A protein surface that mixes acidic side chains, small hydrophobic groups and exposed backbone poses a problem of water. A binder gains by covering the hydrophobic groups, but each polar group it buries loses its solvent partners and needs a replacement. Such a surface, on a Bacteroidales protein of the nitrophenyl compound nitroreductase subunit ArsF family, was the target of this nanobody. All structures and binding effects described here were computational predictions, with no experimental measurements behind them.

The target sequence: MKKALLMLALAMGMFSCSTKSTETQTDQAQVAENVKDHVELVYFHGKQRCITCRAIEKYSQEVVDSLVTSGVPADELTFNVVDINENEAMADSYEVIGSSLYLVKFDNGQETRDNLTEFGFGYAKNKPDVFKQGLTDKIKTALK

The starting nanobody: EVQLVESGGGLVQAGGSLRLSCVASGITLDGRITAWYRQPPGNERDWVATIVSDQSGYADSVKGRFTVSRDNAKNTLYLQMNSLEPEDTATYYCWDQKAKIWGQGTLVTVSS

Folding the sequences together gives this model.
């Protein structure tokens, strides 16, 4: 008895699935092209905005503004203010649940995070000139 | 949704002047760090000028010749370029630091 086996040869359709996540690589390449070696200052905040929390944000912004208007190119130093409740993915990546300050260096595709939260809470409210000078020095060191 | 649109580029003779504009939509430029860059033909993008609030900074190659400014009512960034030199030939871009976005660019050609 002959075997009536009708084999659908659709293997070419399965192998020629050319819609890979190339678009993801393109998006990552564009991000990588726009994210050359640089430094980011990242301040996370929650709903409760204490006086010291507001001081950290304010004086961090003043330091960044001063640097980018005195010779640091604006694509080499950024200041990101992140609401933890509106950006849970980023907060999870940094493992933060409250007000936190990070200095982040991107060097040849490698990311290094320096947690400055205790420094910020120690100085920003009561000794703002110490905070601003210290933060300036830390940023300049991270830039080179 | 956030867009930066440069305009005002063109052909100008050495020693001439040009004013570039960058109109922003989807963001309000007031209080933001925004900047001008330029890309000479066949080269990498170079920083030109940065403005935040009433402060501004310039690359050494353009100091005294270029002035960056912002009109908050028009949500527009300007670059006034005076005493233009052939070496200023480039595509000029505006940049917004927070959005990390470029405009499409406007070509400036300075002929000798």
């Amino acid at each position: 008895m002959k075997k009536a086996l009708l084999m659908l040869a659709l293997a070419m359709g399965m192998f020629s699935c050319s819609t890979k996540s190339t678009e993801t690589q393109t998006d990552q390449a564009q991000v990588a092209e726009n994210v050359k070696d640089h430094v980011e200052l990242v301040y996370f905040h929650g709903k409760q905005r204490c006086i010291t929390c507001r001081a950290i944000e304010k004086y961090s912004q003043e330091v960044v503004d001063s640097l980018v208007t005195s010779g640091v190119p604006a694509d080499e130093l950024t200041f990101n203010v992140v609401d933890i409740n509106e950006n849970e993915a980023m907060a999870d990546s940094y493992e933060v649940i409250g007000s936190s300050l990070y200095l982040v260096k991107f060097d040849n595709g490698q990311e290094t995070r320096d947690n400055l939260t205790e420094f910020g809470f120690g100085y920003a409210k009561n000794k703002p000139d110490v905070f601003k000078q210290g933060l300036t020095d830390k940023i300049k060191t991270a830039l080179k | 949704e956030v867009q930066l649109v440069e305009s005002g580029g063109g052909l100008v003779q050495a020693g001439g002047s040009l004013r570039l504009s960058c109109v922003a939509s989807g963001i309000t430029l007031d209080g933001r760090i925004t900047a001008w860059y330029r890309q000479p033909p066949g080269n990498e993008r170079d920083w030109v000028a940065t403005i935040v609030s009433d402060q501004s900074g310039y690359a050494d190659s353009v100091k005294g010749r270029f002035t960056v400014s912002r009109d908050n009512a028009k949500n527009t960034l300007y670059l006034q370029m005076n005493s233009l030199e052939p070496e200023d030939t480039a595509t000029y871009y505006c940049w917004d630091q927070k959005a990390k976005i470029w405009g499409q660019g406007t070509l400036v050609t300075v002929s000798s």

Residues are numbered sequentially along each chain, not by an antibody scheme. The target site ran from a helix bearing D65, V68 and T69, through a loop containing G71, P73, A74 and D75, to strands carrying L77, T78 and E40. The nanobody met the helix with CDR1 and CDR2, the loop largely with framework residues Y37 and W47, and the loop's end and the strands with CDR3. Each design was made from the baseline, meaning the best sequence so far, and compared with it.

The first design, W95->G in CDR3, sharply decreased predicted affinity. The tryptophan had lain against target D75, and with glycine there the nanobody had no reliable modelled pose. Removing the ring probably left a gap beside the target loop and made CDR3 more flexible.

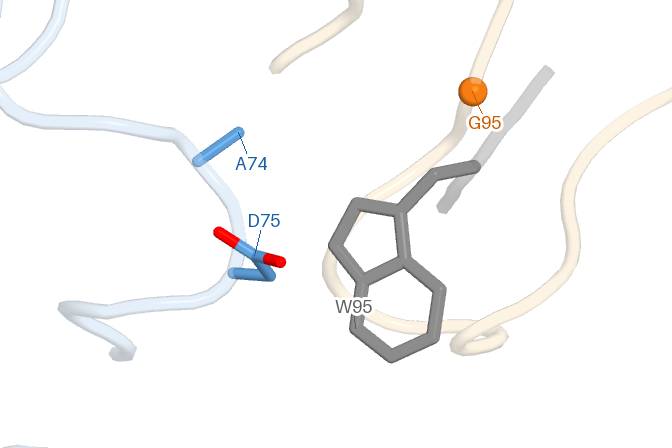
W95->G beside target A74 and D75, with the old side chain gray, the new one orange and target residues blue, as in all the close-ups. The close-ups each come from a single predicted structure, whose polar contacts are dashed; the text goes by what most predictions agree on, which may be fewer bonds.

With T50->F in CDR2, predicted binding was much weaker. Threonine had packed against V68 on the target helix, and the variant could not be placed with confidence. Phenylalanine can be a good partner for valine, but here the ring may simply have been too large for the space.

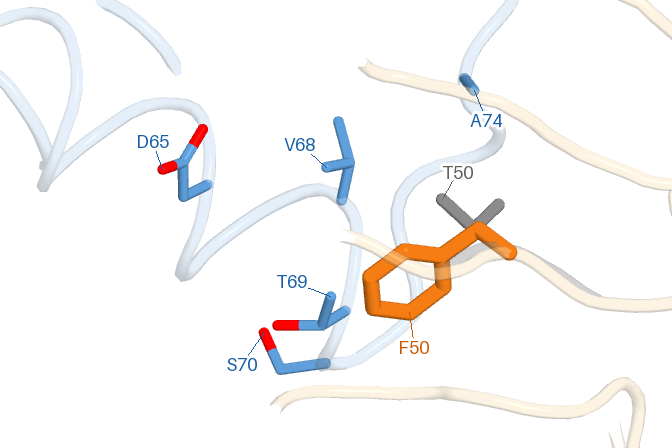
T50->F laid onto the baseline pose, near target D65, V68, T69 and A74.

G57->A, also in CDR2, was expected to reduce affinity. The glycine had only grazed target T69, and adding a methyl group left the binding mode uncertain. So faint a contact did little to explain the loss.

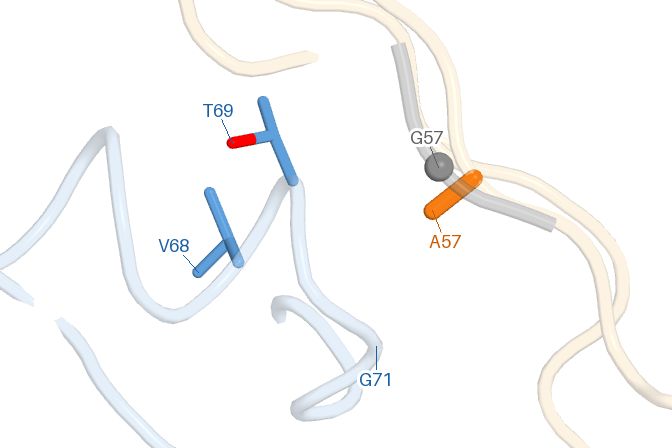
G57->A with target V68, T69 and G71.

Predicted affinity fell steeply for Q97->M in CDR3. The glutamine had hydrogen-bonded to the backbone of target A74 and L77 while resting against T78. Methionine has a similar reach but cannot replace the amide's hydrogen bonds, which may be why no convincing complex emerged.

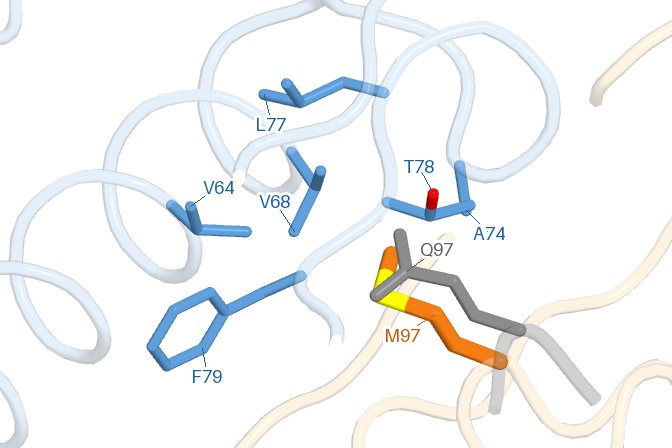
Q97->M with target A74, L77, T78 and their neighbours.

Q97->S left predicted binding about the same. Serine kept the hydrogen bond to the backbone of target A74, although it gave up the L77 bond and the packing on T78. Set beside methionine, this suggested that a polar partner for the backbone mattered more than filling space. The baseline kept its glutamine.

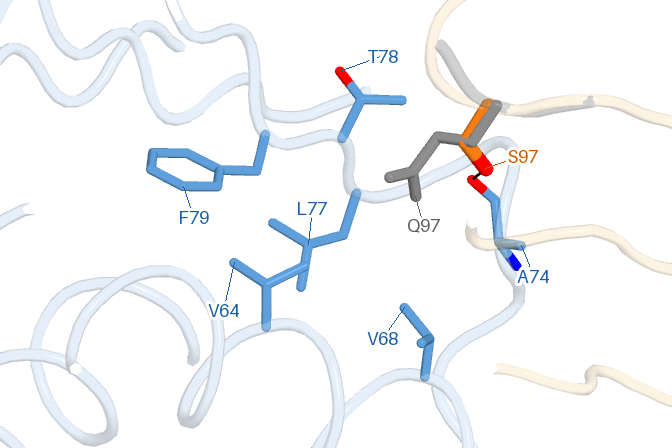
Q97->S with target A74, L77, T78 and F79.

The change S56->I in CDR2 weakened predicted binding. Serine had made only marginal contact with target T69, and the isoleucine design lacked a dependable pose. A branched hydrophobic side chain may have disturbed the shape of CDR2, though the contacts gave no clear cause.

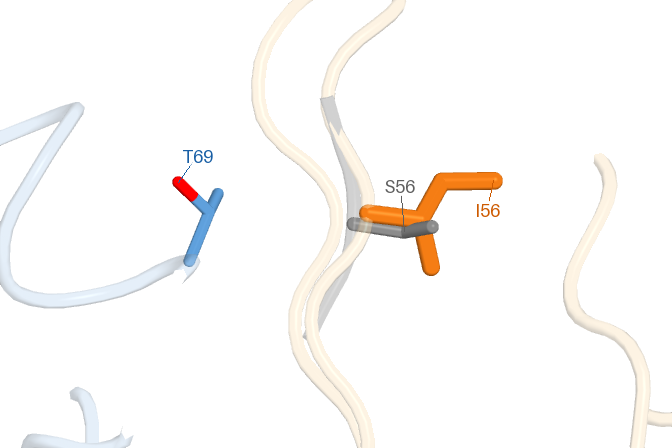
S56->I beside target T69.

Combining S56->N with Q97->M was expected to reduce affinity greatly. Binder position 56 had been at the fringe of target T69, whereas Q97 had held the backbone of A74 and L77, and the double variant had no well-defined placement. Methionine alone had already caused a large predicted loss, so little could be learned about the asparagine except that it offered no rescue.

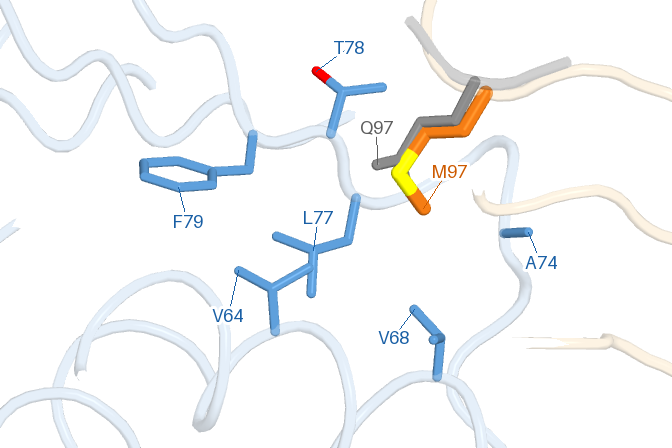
The Q97->M change of the paired design, with target A74, L77 and T78.

W95->Y increased predicted affinity. Tryptophan had packed on target D75, and tyrosine packed on both A74 and D75. It preserved an aromatic surface against the loop, which glycine had not, and its smaller ring with a polar tip may have suited this partly polar spot. The Y95 design became the baseline.

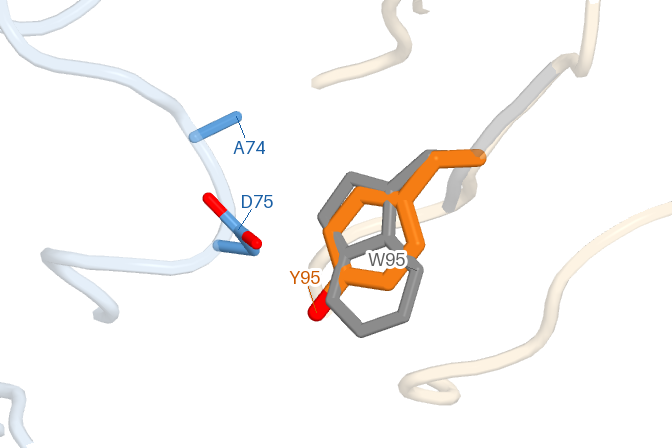
W95->Y near target A74 and D75, with the tryptophan-bearing binder laid onto the variant's pose.

For I33->G in CDR1 together with K98->L in CDR3, predicted binding was far weaker. I33 had covered target V68, K98 had had no persistent partner on the target, and the variant did not settle into a credible pose. Loss of the hydrophobic contact was a plausible cause, but the effects of the two changes could not be separated.

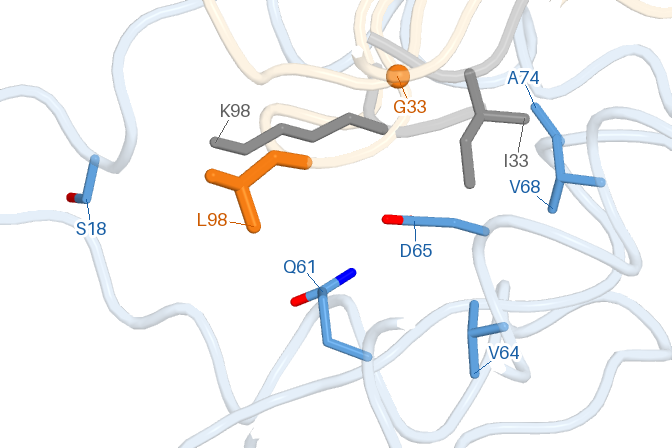
I33->G and K98->L, with target residues including V64, D65 and V68.

K100->Y in CDR3 decreased predicted affinity. Lysine had formed a salt bridge with target E40, while tyrosine instead hydrogen-bonded to T78 and packed against it. The new contacts apparently did not repay the loss of the charge pair, so the lysine stayed.

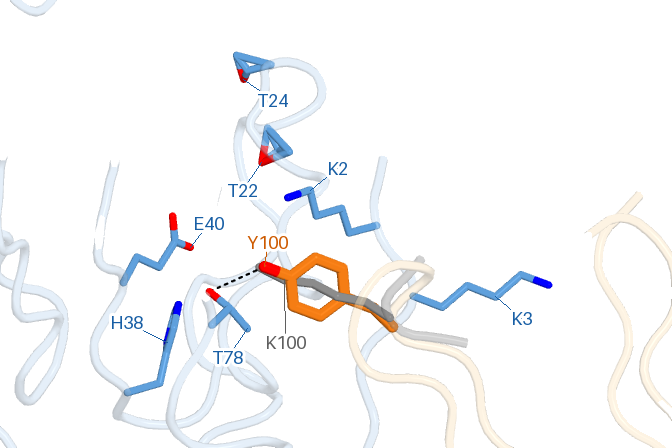
K100->Y with target residues including H38, E40 and T78.

The CDR2 pair Q55->K and G57->A was expected to enhance affinity. Lysine packed on target T69, as glutamine had in the baseline, and alanine turned glycine's glancing touch into real packing on the same residue. Binder V52 also gained contact with T69, and K100 with T78, suggesting a snugger fit overall. A positive charge might suit the acidic helix too, although K55 formed no salt bridge.

G57->A alone had weakened predicted binding in the starting sequence, and Q55->K was never tried alone. The credit therefore belonged to the pair in the presence of Y95, and both changes entered the baseline.

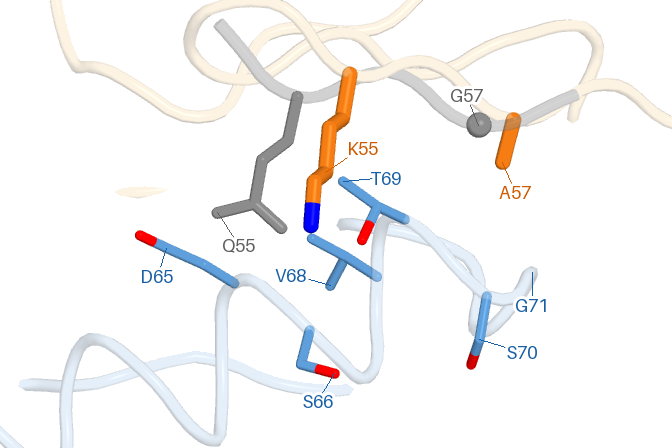
Q55->K and G57->A with target D65, V68, T69 and nearby residues.

The reversion Y95->W made predicted binding much weaker. Both rings packed on target A74 and D75 in this background, so the contacts did not explain the difference. This also showed that touching A74 was not enough to account for tyrosine's earlier advantage, which may have lain in finer details of shape or polarity. Y95 was retained.

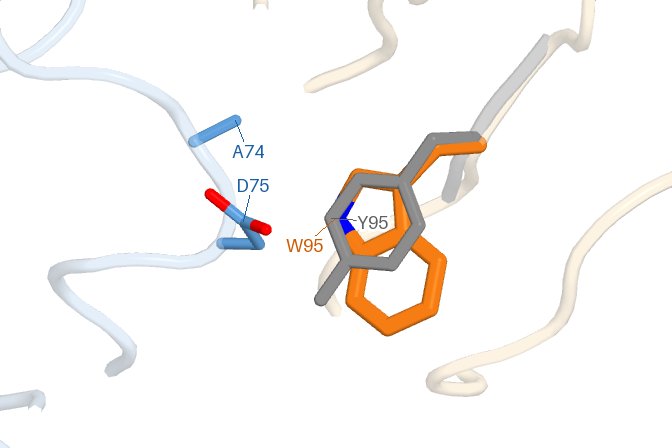
Y95->W beside target A74 and D75.

Predicted affinity was essentially unchanged by K55->R. Arginine packed on target T69 just as lysine had. Both offer a long aliphatic stem and a positive tip, and the site seemed not to distinguish between them. The baseline kept K55.

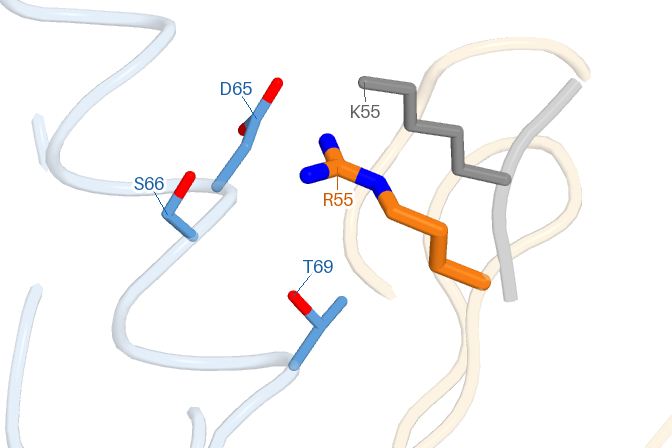
K55->R with target D65, S66 and T69.

I33->E brought a large decrease in predicted affinity. In the baseline, isoleucine lay against target D65 and V68, and with glutamate no trustworthy pose was found. A carboxylate there would probably have been shielded from water by the valine and repelled by the aspartate. This agreed with the earlier design containing G33, which had also lacked a hydrophobic side chain at this position.

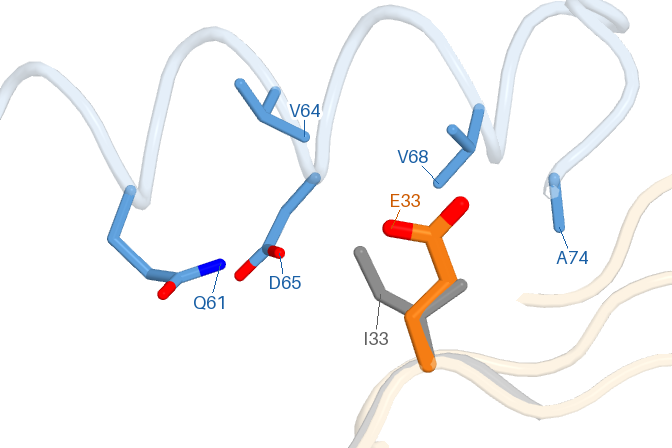
I33->E laid onto the baseline pose, near target V64, D65 and V68.

Q97->I was expected to reduce affinity severely. It removed the amide that bonded to the backbone of target A74 and L77, and the modelled complex became unreliable. As with methionine, a nonpolar side chain would likely have left those backbone groups without a partner.

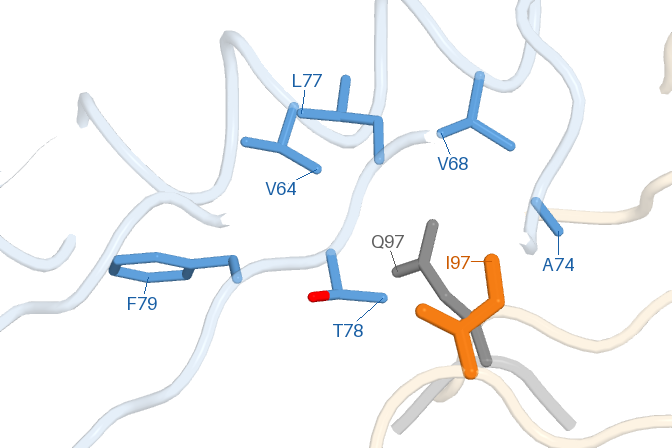
Q97->I with target A74, L77, T78 and their neighbours.

With Q97->N, predicted binding was stronger. Asparagine kept the hydrogen bonds to the backbone of target A74 and L77, as well as the packing on T78. Because the contacts were the same, they could not explain the gain, but an amide on a side chain one carbon shorter may have fitted with less strain or lost less freedom on binding. N97 was carried forward.

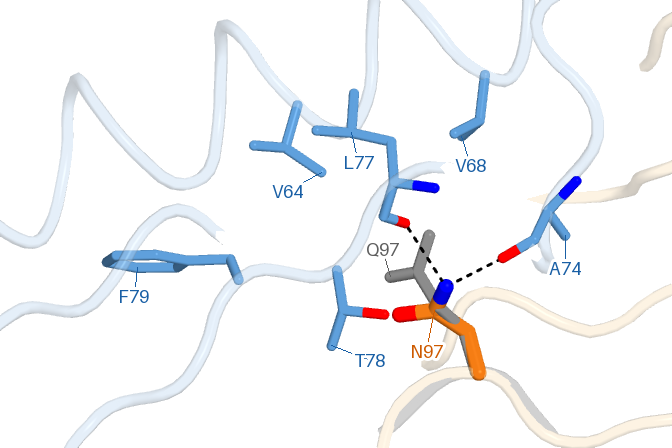
Q97->N with target A74, L77, T78 and F79.

That design was the best overall. It carried Q55->K, G57->A, W95->Y and Q97->N, its interface was modelled with confidence, and its predicted binding was far stronger than that of the starting nanobody.

The final sequence: EVQLVESGGGLVQAGGSLRLSCVASGITLDGRITAWYRQPPGNERDWVATIVSDKSAYADSVKGRFTVSRDNAKNTLYLQMNSLEPEDTATYYCYDNKAKIWGQGTLVTVSS

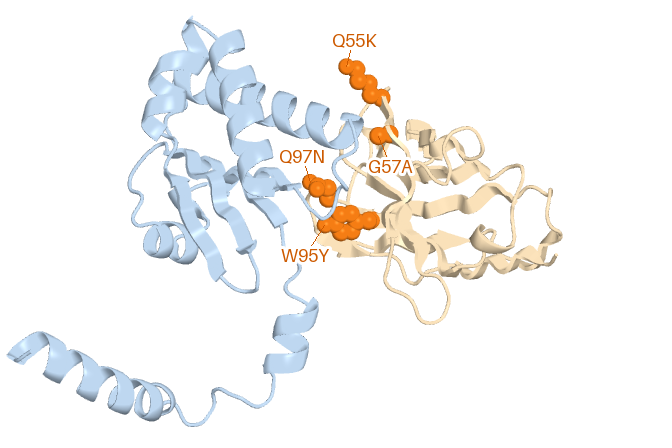
The whole final complex, with the target pale blue, the binder pale orange and the side chains that differ from the start as orange spheres.

Along the target helix, the predictions favored close packing by modestly sized side chains. Binder I33 and T50 covered target V68, while V52, K55 and A57 gathered around T69. Lysine and arginine served about equally at binder position 55, and alanine at 57 was favored only in the company of K55 and Y95.

At the target loop and strands, the predictions favored an aromatic ring and well-placed polar groups. Binder position 95 did best with tyrosine against target A74 and D75. Position 97 needed a hydrogen-bonding side chain for the target backbone at A74 and L77, with asparagine the best of those tried, and position 100 favored lysine opposite target E40. Framework Y37 hydrogen-bonded to target D75 and the loop backbone, and W47 covered G71 and P73, although neither was varied.

The binder changes to avoid, on these predictions, were an acid at 33, a bulky ring at 50, isoleucine at 56, glycine or a return to tryptophan at 95, a nonpolar side chain at 97, and trading the charge at 100 for tyrosine.